The surface that this nanobody covers, on a YqcC-like domain-containing protein from Vibrio, is built from helices and two stretches of loop. It offers aromatic and aliphatic side chains, several prolines, and backbone groups open to hydrogen bonding.

Here is the target: MSRTLQLHCVLQQLEAELRRCQLWQSQPPSAQALSSQEPFAIDTLAPHEWLQWVFMPRMLALIEAEAPLPRGFALTPYFEEVWKDTPSHQPLLVLVMDIDRVCA

And here is the starting nanobody: QVQLQESGGGLVQPGGSLRLSCAASGFTISDYNVSWVRQAPGEGREWVSGILPFIGIFDYADSVKGRFTIARDNVKNTLYLLMDSLKSDDTAVYYCAKDGDPIEMNGIDSMDSWGQGTQVTVSS

A model of the two together, with the target as the first chain:
């Protein structure tokens, strides 16, 4: 299975899990919040908002364009820290770990 | 002309803290993968931390996670490394390096511009 197909499958599972946890939003954050230049938009977005509104759309756009995917990055350390006291988010963290493995 | 200038190194006790700065000129620091790389005496170079603008994330080597914080000031065109809980193993020359590839996560071999480095020494 190609890396692109694997990533697409993980992103679909991530959306499903965000919906199951009632974290998936129907309305986007403000244009100002989405324009953050800070890594992870840590000044304007919650971690789950960054996933839904920044990371996933960017990766899906690359998949749709058949463009090279970014590789070698690690999301897990950030999400481990921000969700360390939120056991209900563990299934989301597993999917974040899968993204790191697929994009290695 | 692309230039990177590190500063802020020095002598510090174990457990101490330092803040390194890397002033960039000749390019917009937020458009490229810019990283801290260190080299201990007699060792090869080790990637420490970087900011990846396309994804919009920061990342750290396992050896520094939880102790170092990378930051960027886009107005001053400057990259920072806040180093806490310093250990003797952190003793090295610290370099700021720019990658020419804005998308792929990069090893040291893909860096196209380097600063002169700043010495960090951690000793009791």
């Amino acid at each position: 299975m190609s890396r692109t197909l694997q990533l697409h499958c993980v992103l679909q599972q991530l959306e499903a899990e965000l919906r199951r946890c009632q974290l998936w939003q129907s309305q986007p954050p403000s244009a100002q919040a989405l324009s953050s230049q800070e890594p992870f938009a840590i000044d304007t977005l919650a971690p789950h908002e960054w996933l839904q509104w920044v990371f996933m759309p960017r990766m899906l756009a690359l998949i749709e364009a058949e463009a090279p995917l970014p590789r070698g990055f690690a999301l897990t350390p950030y999400f481990e820290e921000v969700w360390k006291d939120t056991p209900s988010h563990q299934p989301l963290l597993v999917l974040v770990m899968d993204i790191d493995r697929v994009c290695a | 002309q692309v230039q990177l200038q590190e500063s802020g190194g020095g002598l510090v006790q174990p457990g101490g803290s330092l803040r390194l700065s890397c002033a960039a000129s000749g390019f917009t620091i937020s458009d490229y993968n810019v990283s801290w790389v260190r080299q201990a005496p007699g060792e090869g170079r080790e990637w420490v931390s970087g900011i990846l603008p396309f994804i919009g994330i920061f990342d750290y080597a396992d050896s520094v996670k939880g102790r170092f914080t990378i930051a960027r000031d886009n107005v001053k065109n400057t990259l920072y490394l806040l180093m806490d809980s310093l250990k003797s193993d952190d003793t090295a020359v610290y370099y700021c390096a720019k990658d020419g590839d804005p998308i792929e996560m990069n090893g040291i071999d893909s860096m196209d511009s380097w600063g002169q480095g700043t010495q960090v020494t951690v000793s009791s």

Numbering runs sequentially along each chain and follows no antibody scheme. Every effect rests on a model's assessment of the interface, so structures and outcomes alike are computed, not measured.

At the start, the binder's CDR2 lies across this surface. Its Ile55 and Ile57 both meet the target's Trp50 and Phe73, while CDR3 reaches the target loop from Pro70 to Phe73. Each trial mutates the best design so far, which we call the parent, and is compared with it.

We begin with G56L/F58Y/I103V, which ranks better. In CDR2, Gly56 offered only a backbone hydrogen bond to the target's Phe40. Leucine keeps it and adds a side chain against target Gln37, Glu38, Pro39 and Ala41. Binder Tyr58 stays on target Pro39 and Phe40 but loses Tyr78, binder Ile55 loses target Trp50, and Val103 in CDR3 still meets target Pro70. The leucine's added packing is a plausible source of the gain, though it is not isolated. All three mutations enter the parent.

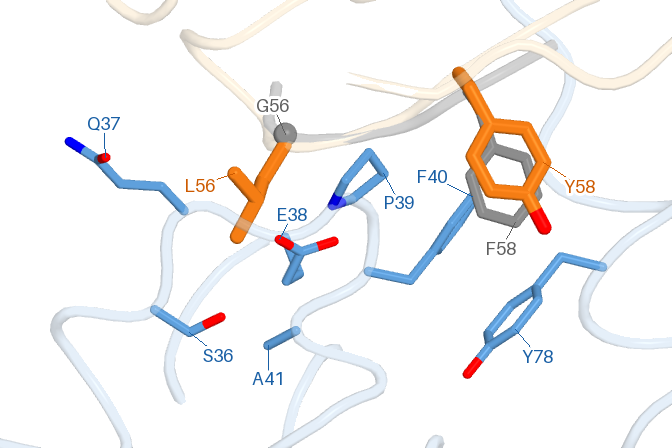
G56L and F58Y beside target Ser36 to Ala41 and Tyr78, with old side chains gray, new ones orange and target residues blue. Here and below, any dashes link polar atoms that lie close in one sampled model; the text counts only contacts that most of the models share.

Next, S30H/I55V/L56V ranks far worse. Ser30, in CDR1, only grazed target Gln37, but binder Ile55 rested on target Phe55, Pro70 and Phe73, and Leu56 covered the target loop around Pro39. Two shorter valines may leave those surfaces underfilled. The model cannot place this variant reliably, so we can reason only from the parent.

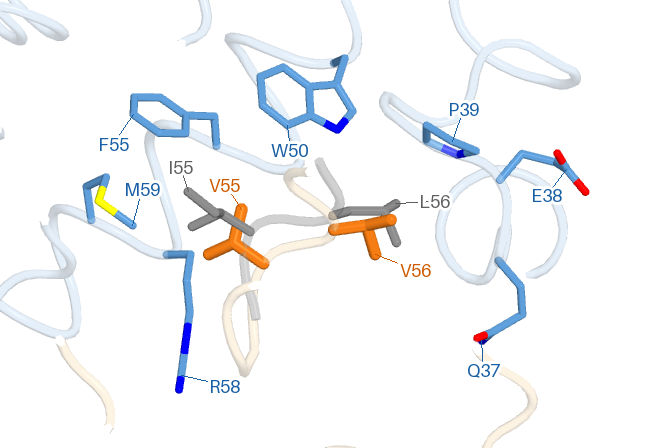
L56V and I55V with target Gln37 to Pro39, Trp50, Phe55, Arg58 and Met59.

With I55Y/Y58L, predicted binding is much weaker. A large, polar-tipped ring replaces the binder isoleucine that fitted among target Phe55, Pro70 and Phe73, while the ring lying on target Pro39 and Phe40 is removed. Crowding at binder position 55 is one possibility, but no trustworthy complex emerges to check it against.

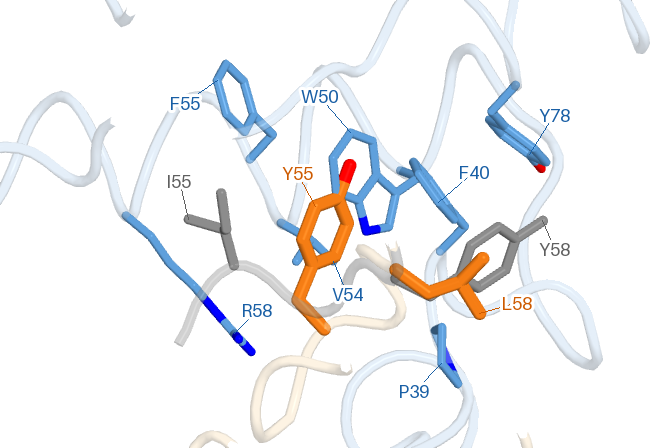
I55Y and Y58L overlaid on the parent's pose, near target Pro39, Phe40, Trp50 and Phe55.

The pair P53E/N106T comes out behind in the prediction. In CDR2, position 53 only brushes target Arg58, as either proline or glutamate, so the new charge finds no salt bridge. In CDR3, Thr106 loses the asparagine's faint touch on target Gly72. These contacts explain little; perhaps the proline helps shape its loop.

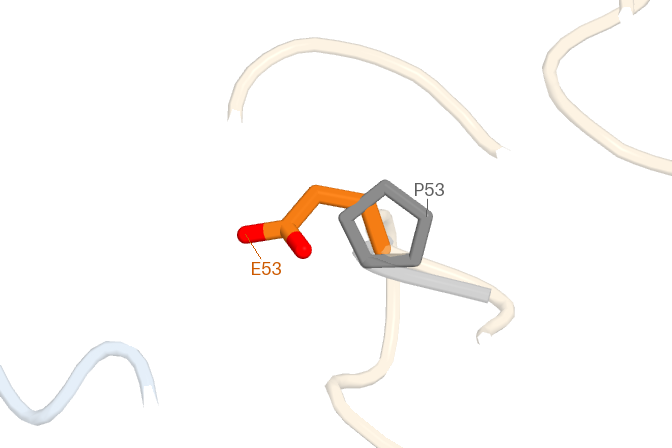
P53E on the binder, with no target residue near enough to draw.

L52M/L56G is disfavored by the calculation. Binder Leu52 hardly reached target Pro70, and methionine makes no lasting contact here. Returning position 56 to glycine preserves the backbone bond to target Phe40 but strips away the packing around it. That supports a role for the leucine side chain, although the second mutation clouds the comparison.

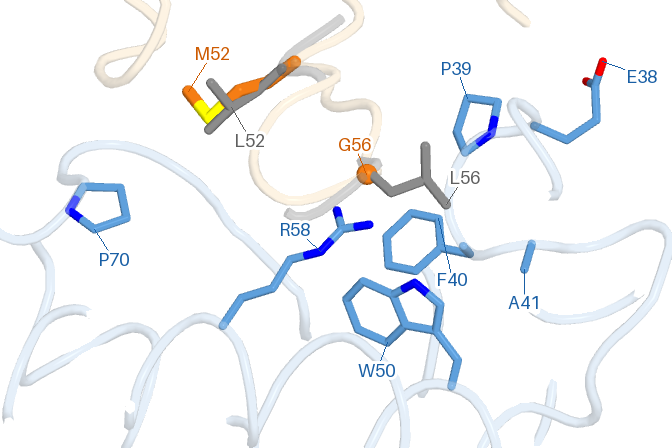
L56G and L52M with target Glu38 to Ala41, Trp50, Arg58 and Pro70.

Now L56I/I57V/N106W, which falls far behind in the prediction. The parent's Ile57 sits among target Phe40, Trp50, Phe73 and Leu75, and valine takes a carbon out of that hydrophobic cluster. Isoleucine at 56 moves the branch next to the hydrogen-bonded backbone, and tryptophan adds bulk at the edge of the CDR3 contact. Any could matter, and the variant's placement is too uncertain to say which.

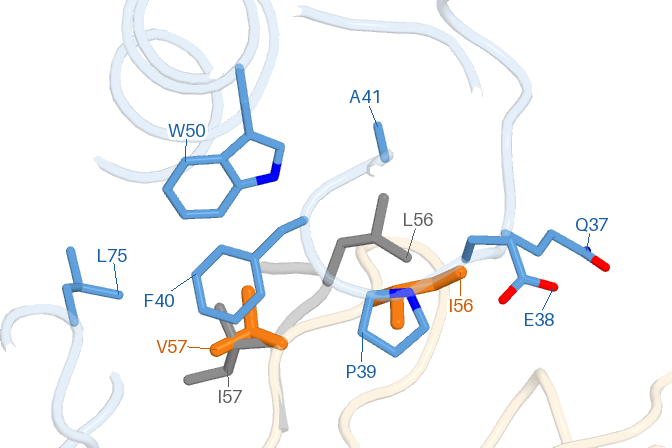
L56I and I57V overlaid on the parent's pose, with target Gln37 to Ala41, Trp50 and Leu75.

For I51V/L56V/M105V, predicted binding is far weaker, and the model settles on no dependable arrangement. Each mutation shortens a binder side chain that was in use: Ile51 on target Pro39, Leu56 along the same target loop, and Met105 on target Phe73. Lost reach in both CDR2 and CDR3 is a reasonable guess.

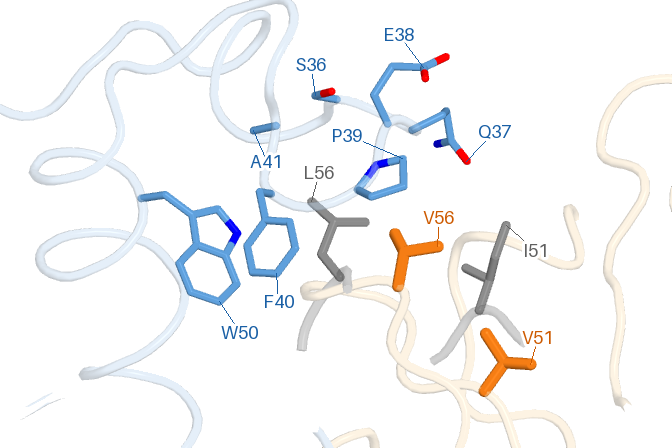
L56V and I51V beside target Ser36 to Ala41 and Trp50.

I55T/D59E is strongly disfavored by the calculation. Threonine brings a hydroxyl into the greasy surroundings of binder position 55. Further along CDR2, Asp59 hydrogen-bonded to the backbone of target Ala74, and glutamate, with the same charge but an extra carbon, may overshoot it. Without a credible pose, both remain inferences.

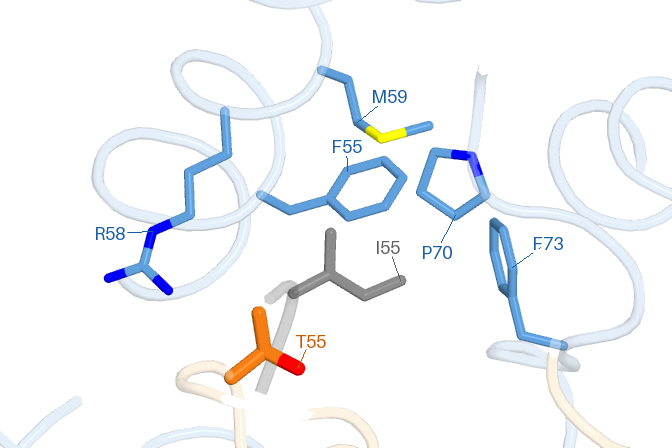
I55T overlaid on the parent's pose, among target Phe55, Arg58, Met59, Pro70 and Phe73.

The trial of F54I/I55V/D59M ranks much worse. In the parent, Phe54 lies against target Arg58 and Leu62. The variant shrinks both this residue and its neighbor, and methionine cannot replace the aspartate's hydrogen bond to target Ala74. Its own contacts cannot be read with confidence, so the blame stays undivided.

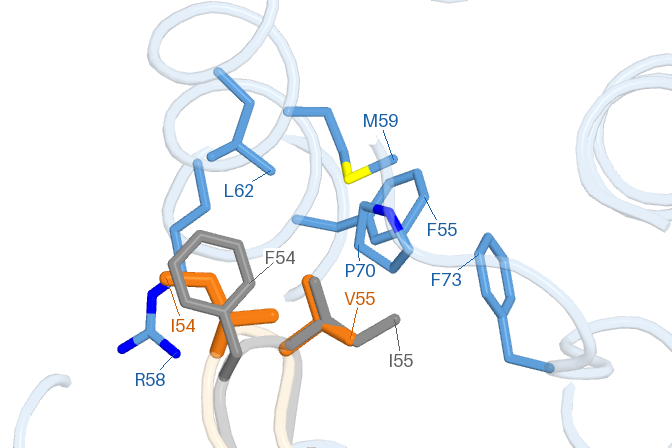
I55V and F54I with target Phe55, Arg58, Met59, Leu62, Pro70 and Phe73.

We turn to I55L/V103Y, which comes out ahead in the prediction. Binder Leu55 keeps target Phe55, Pro70 and Phe73 and also reaches Met59. Leucine is the same size as isoleucine but branches farther out, which may suit this hollow. In CDR3, Tyr103 stays on target Pro70 and gains a backbone-to-backbone hydrogen bond with target Arg71. Nearby, binder Met105 and Asn106 settle onto target Gly72, the asparagine bonding to its backbone. Either CDR could account for the gain, and both mutations are carried forward.

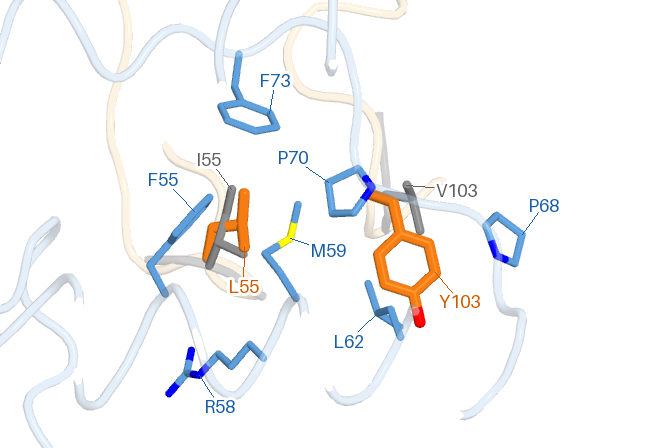
I55L and V103Y with target Phe55, Met59, Pro68, Pro70 and Phe73.

L52M/F54L/Y58V ranks far better. Binder Met52 now rests on target Pro70, where this parent's leucine had no stable contact. Leu54 keeps target Leu62, Pro70 and the backbone's hydrogen bond to target Arg58, though it stops packing against that arginine, which gains a bond to the backbone of binder Pro53. Val58 holds target Pro39 and releases Phe40.

Elsewhere, binder Tyr103 shifts from target Pro70 to Pro68, Ile51 leaves target Pro39, and Leu56 loses a backbone bond to target Trp50. So the gain may reflect a better-seated CDR2 more than added contact. L52M also appeared beside L56G, in a variant that ranked worse, so it is no guarantee alone. The three mutations join the parent together.

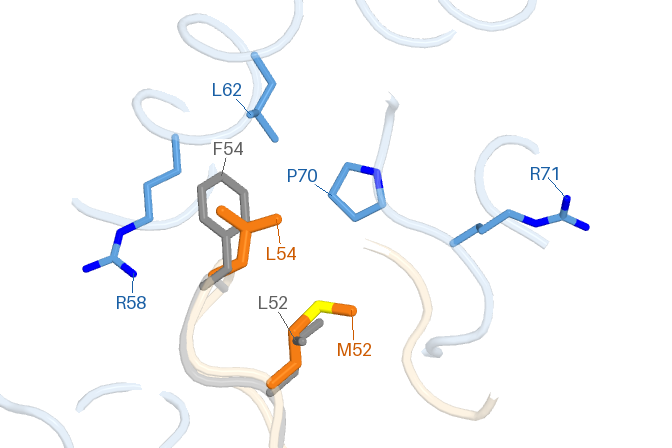
F54L and L52M near target Arg58, Leu62, Pro70 and Arg71.

With S30R/P53E/L56W, the design comes out far behind in the prediction. Binder Arg30 merely skims target Gln37, as serine did, and Glu53 retains the backbone bond to target Arg58. Trp56 keeps its bond to target Phe40 and its contact with Ala41 and Val54, but trades Gln37, Glu38 and Pro39 for Ser35, Ser36 and Arg58. The big ring may fit this target loop less well than leucine, though losing the binder's proline could also contribute.

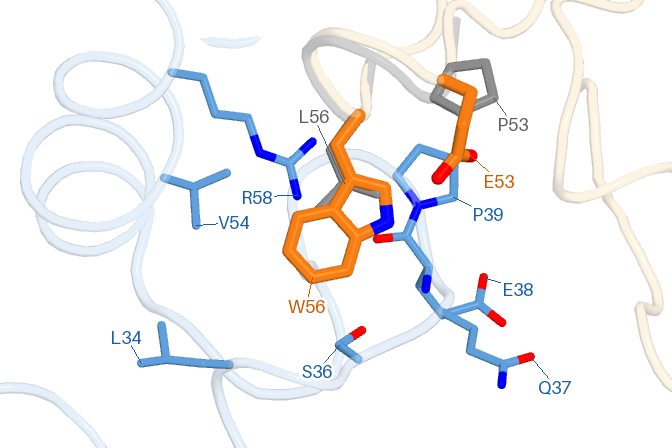
L56W and P53E with target Leu34, Ser36 to Pro39, Val54 and Arg58.

I108L/M111F ranks worse. Neither CDR3 position touches the target consistently, before or after. Binder Tyr103 regains target Pro70, while binder Met105 loses target Gly72. The contacts give no clear explanation, though an indirect change in loop shape is possible.

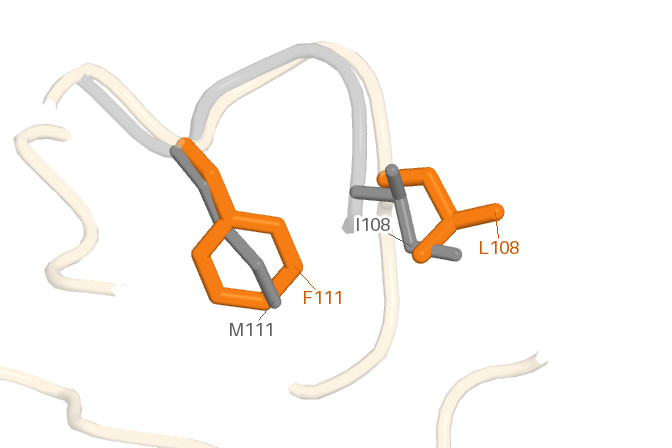
I108L and M111F on the binder, with no target residue within drawing range.

D59V/E104Y/M105E makes predicted binding much weaker and leaves the pose unresolved. Valine cannot make the side-chain bond from binder Asp59 to target Ala74. Binder Glu104 had only glancing contact with target Arg71, but Met105 paired with that residue's backbone and lay on target Gly72 and Phe73. A carboxylate would probably be costly to bury there.

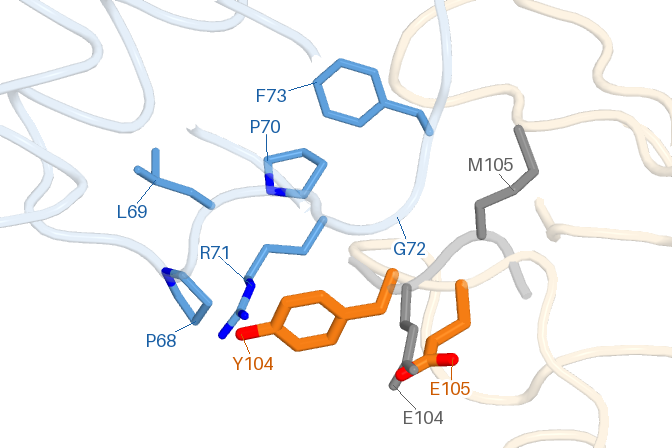
M105E and E104Y along the target loop from Pro68 to Phe73.

Then I57L/D59T/Y103S, which the calculation heavily disfavors. Leucine reshapes binder position 57 within the target's aromatic cluster, threonine may fall short of target Ala74, and serine removes the ring that lay on target Pro68. The model finds no convincing placement, so we cannot separate these effects.

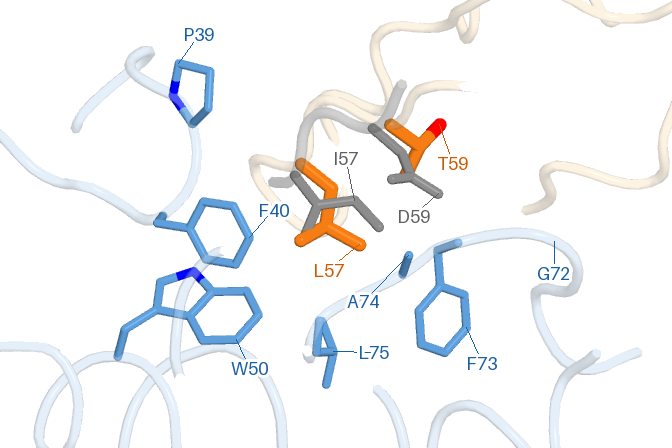
I57L and D59T with target Pro39, Phe40, Trp50 and Gly72 to Leu75.

M52I/I57M/V58I ranks far worse, with no reliable geometry to inspect. In the parent, Met52 reaches target Pro70, Ile57 fills the cluster around target Trp50, and Val58 touches target Pro39. All three replacements remain hydrophobic, which suggests that shape matters here as well as greasiness.

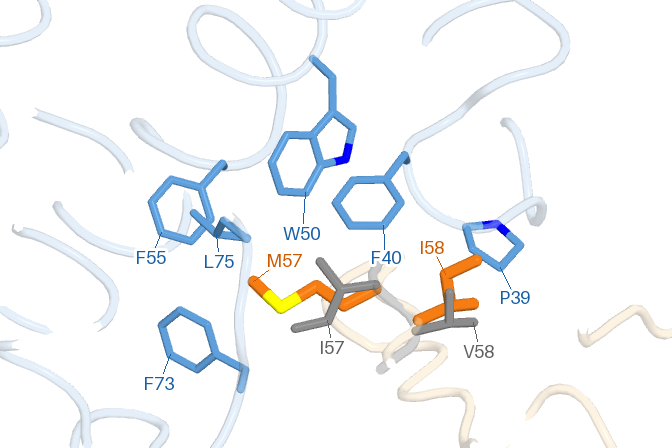
I57M and V58I among target Pro39, Phe40, Trp50, Phe55, Phe73 and Leu75.

The best design overall is therefore the parent carrying L52M/F54L/I55L/G56L/F58V/I103Y. It ranks far better than the start, and its interface is predicted with confidence.

Its sequence is: QVQLQESGGGLVQPGGSLRLSCAASGFTISDYNVSWVRQAPGEGREWVSGIMPLLLIVDYADSVKGRFTIARDNVKNTLYLLMDSLKSDDTAVYYCAKDGDPYEMNGIDSMDSWGQGTQVTVSS

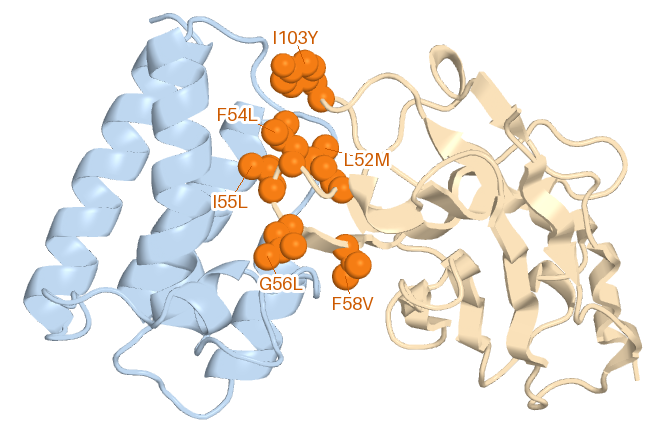
The whole final complex, with the target pale blue, the binder pale orange and side chains that differ from the start as orange spheres.

So what does this target want? The predictions favor a closely fitted, aliphatic CDR2. That means binder Leu55 against target Phe55, Met59, Pro70 and Phe73, binder Leu56 along the target loop around Pro39, and binder Ile57 among target Phe40, Trp50, Phe73 and Leu75. The binder's Met52, Leu54 and Val58, favored as a group, flank this core.

Around it, they favor hydrogen bonds involving backbone: CDR2's main chain to target Phe40 and Arg58, and binder Asp59 to target Ala74. In CDR3, aromatic Tyr103 and nonpolar Met105 pair with the backbone of target Arg71, and Asn106 bonds to target Gly72. Framework Arg72 and Asn74 bond to target Gln37, and framework Lys65 rests on target Pro77, though these are untested.

The predictions disfavor variants with smaller, polar or aromatic residues at binder position 55, with glycine, beta-branched residues or tryptophan at 56, or with replacements for Pro53, Ile57, Asp59 or Met105. Those mutations all came in company, so each warning is provisional, but together they favor matching side-chain length and branching to the surface over simply adding hydrophobic bulk.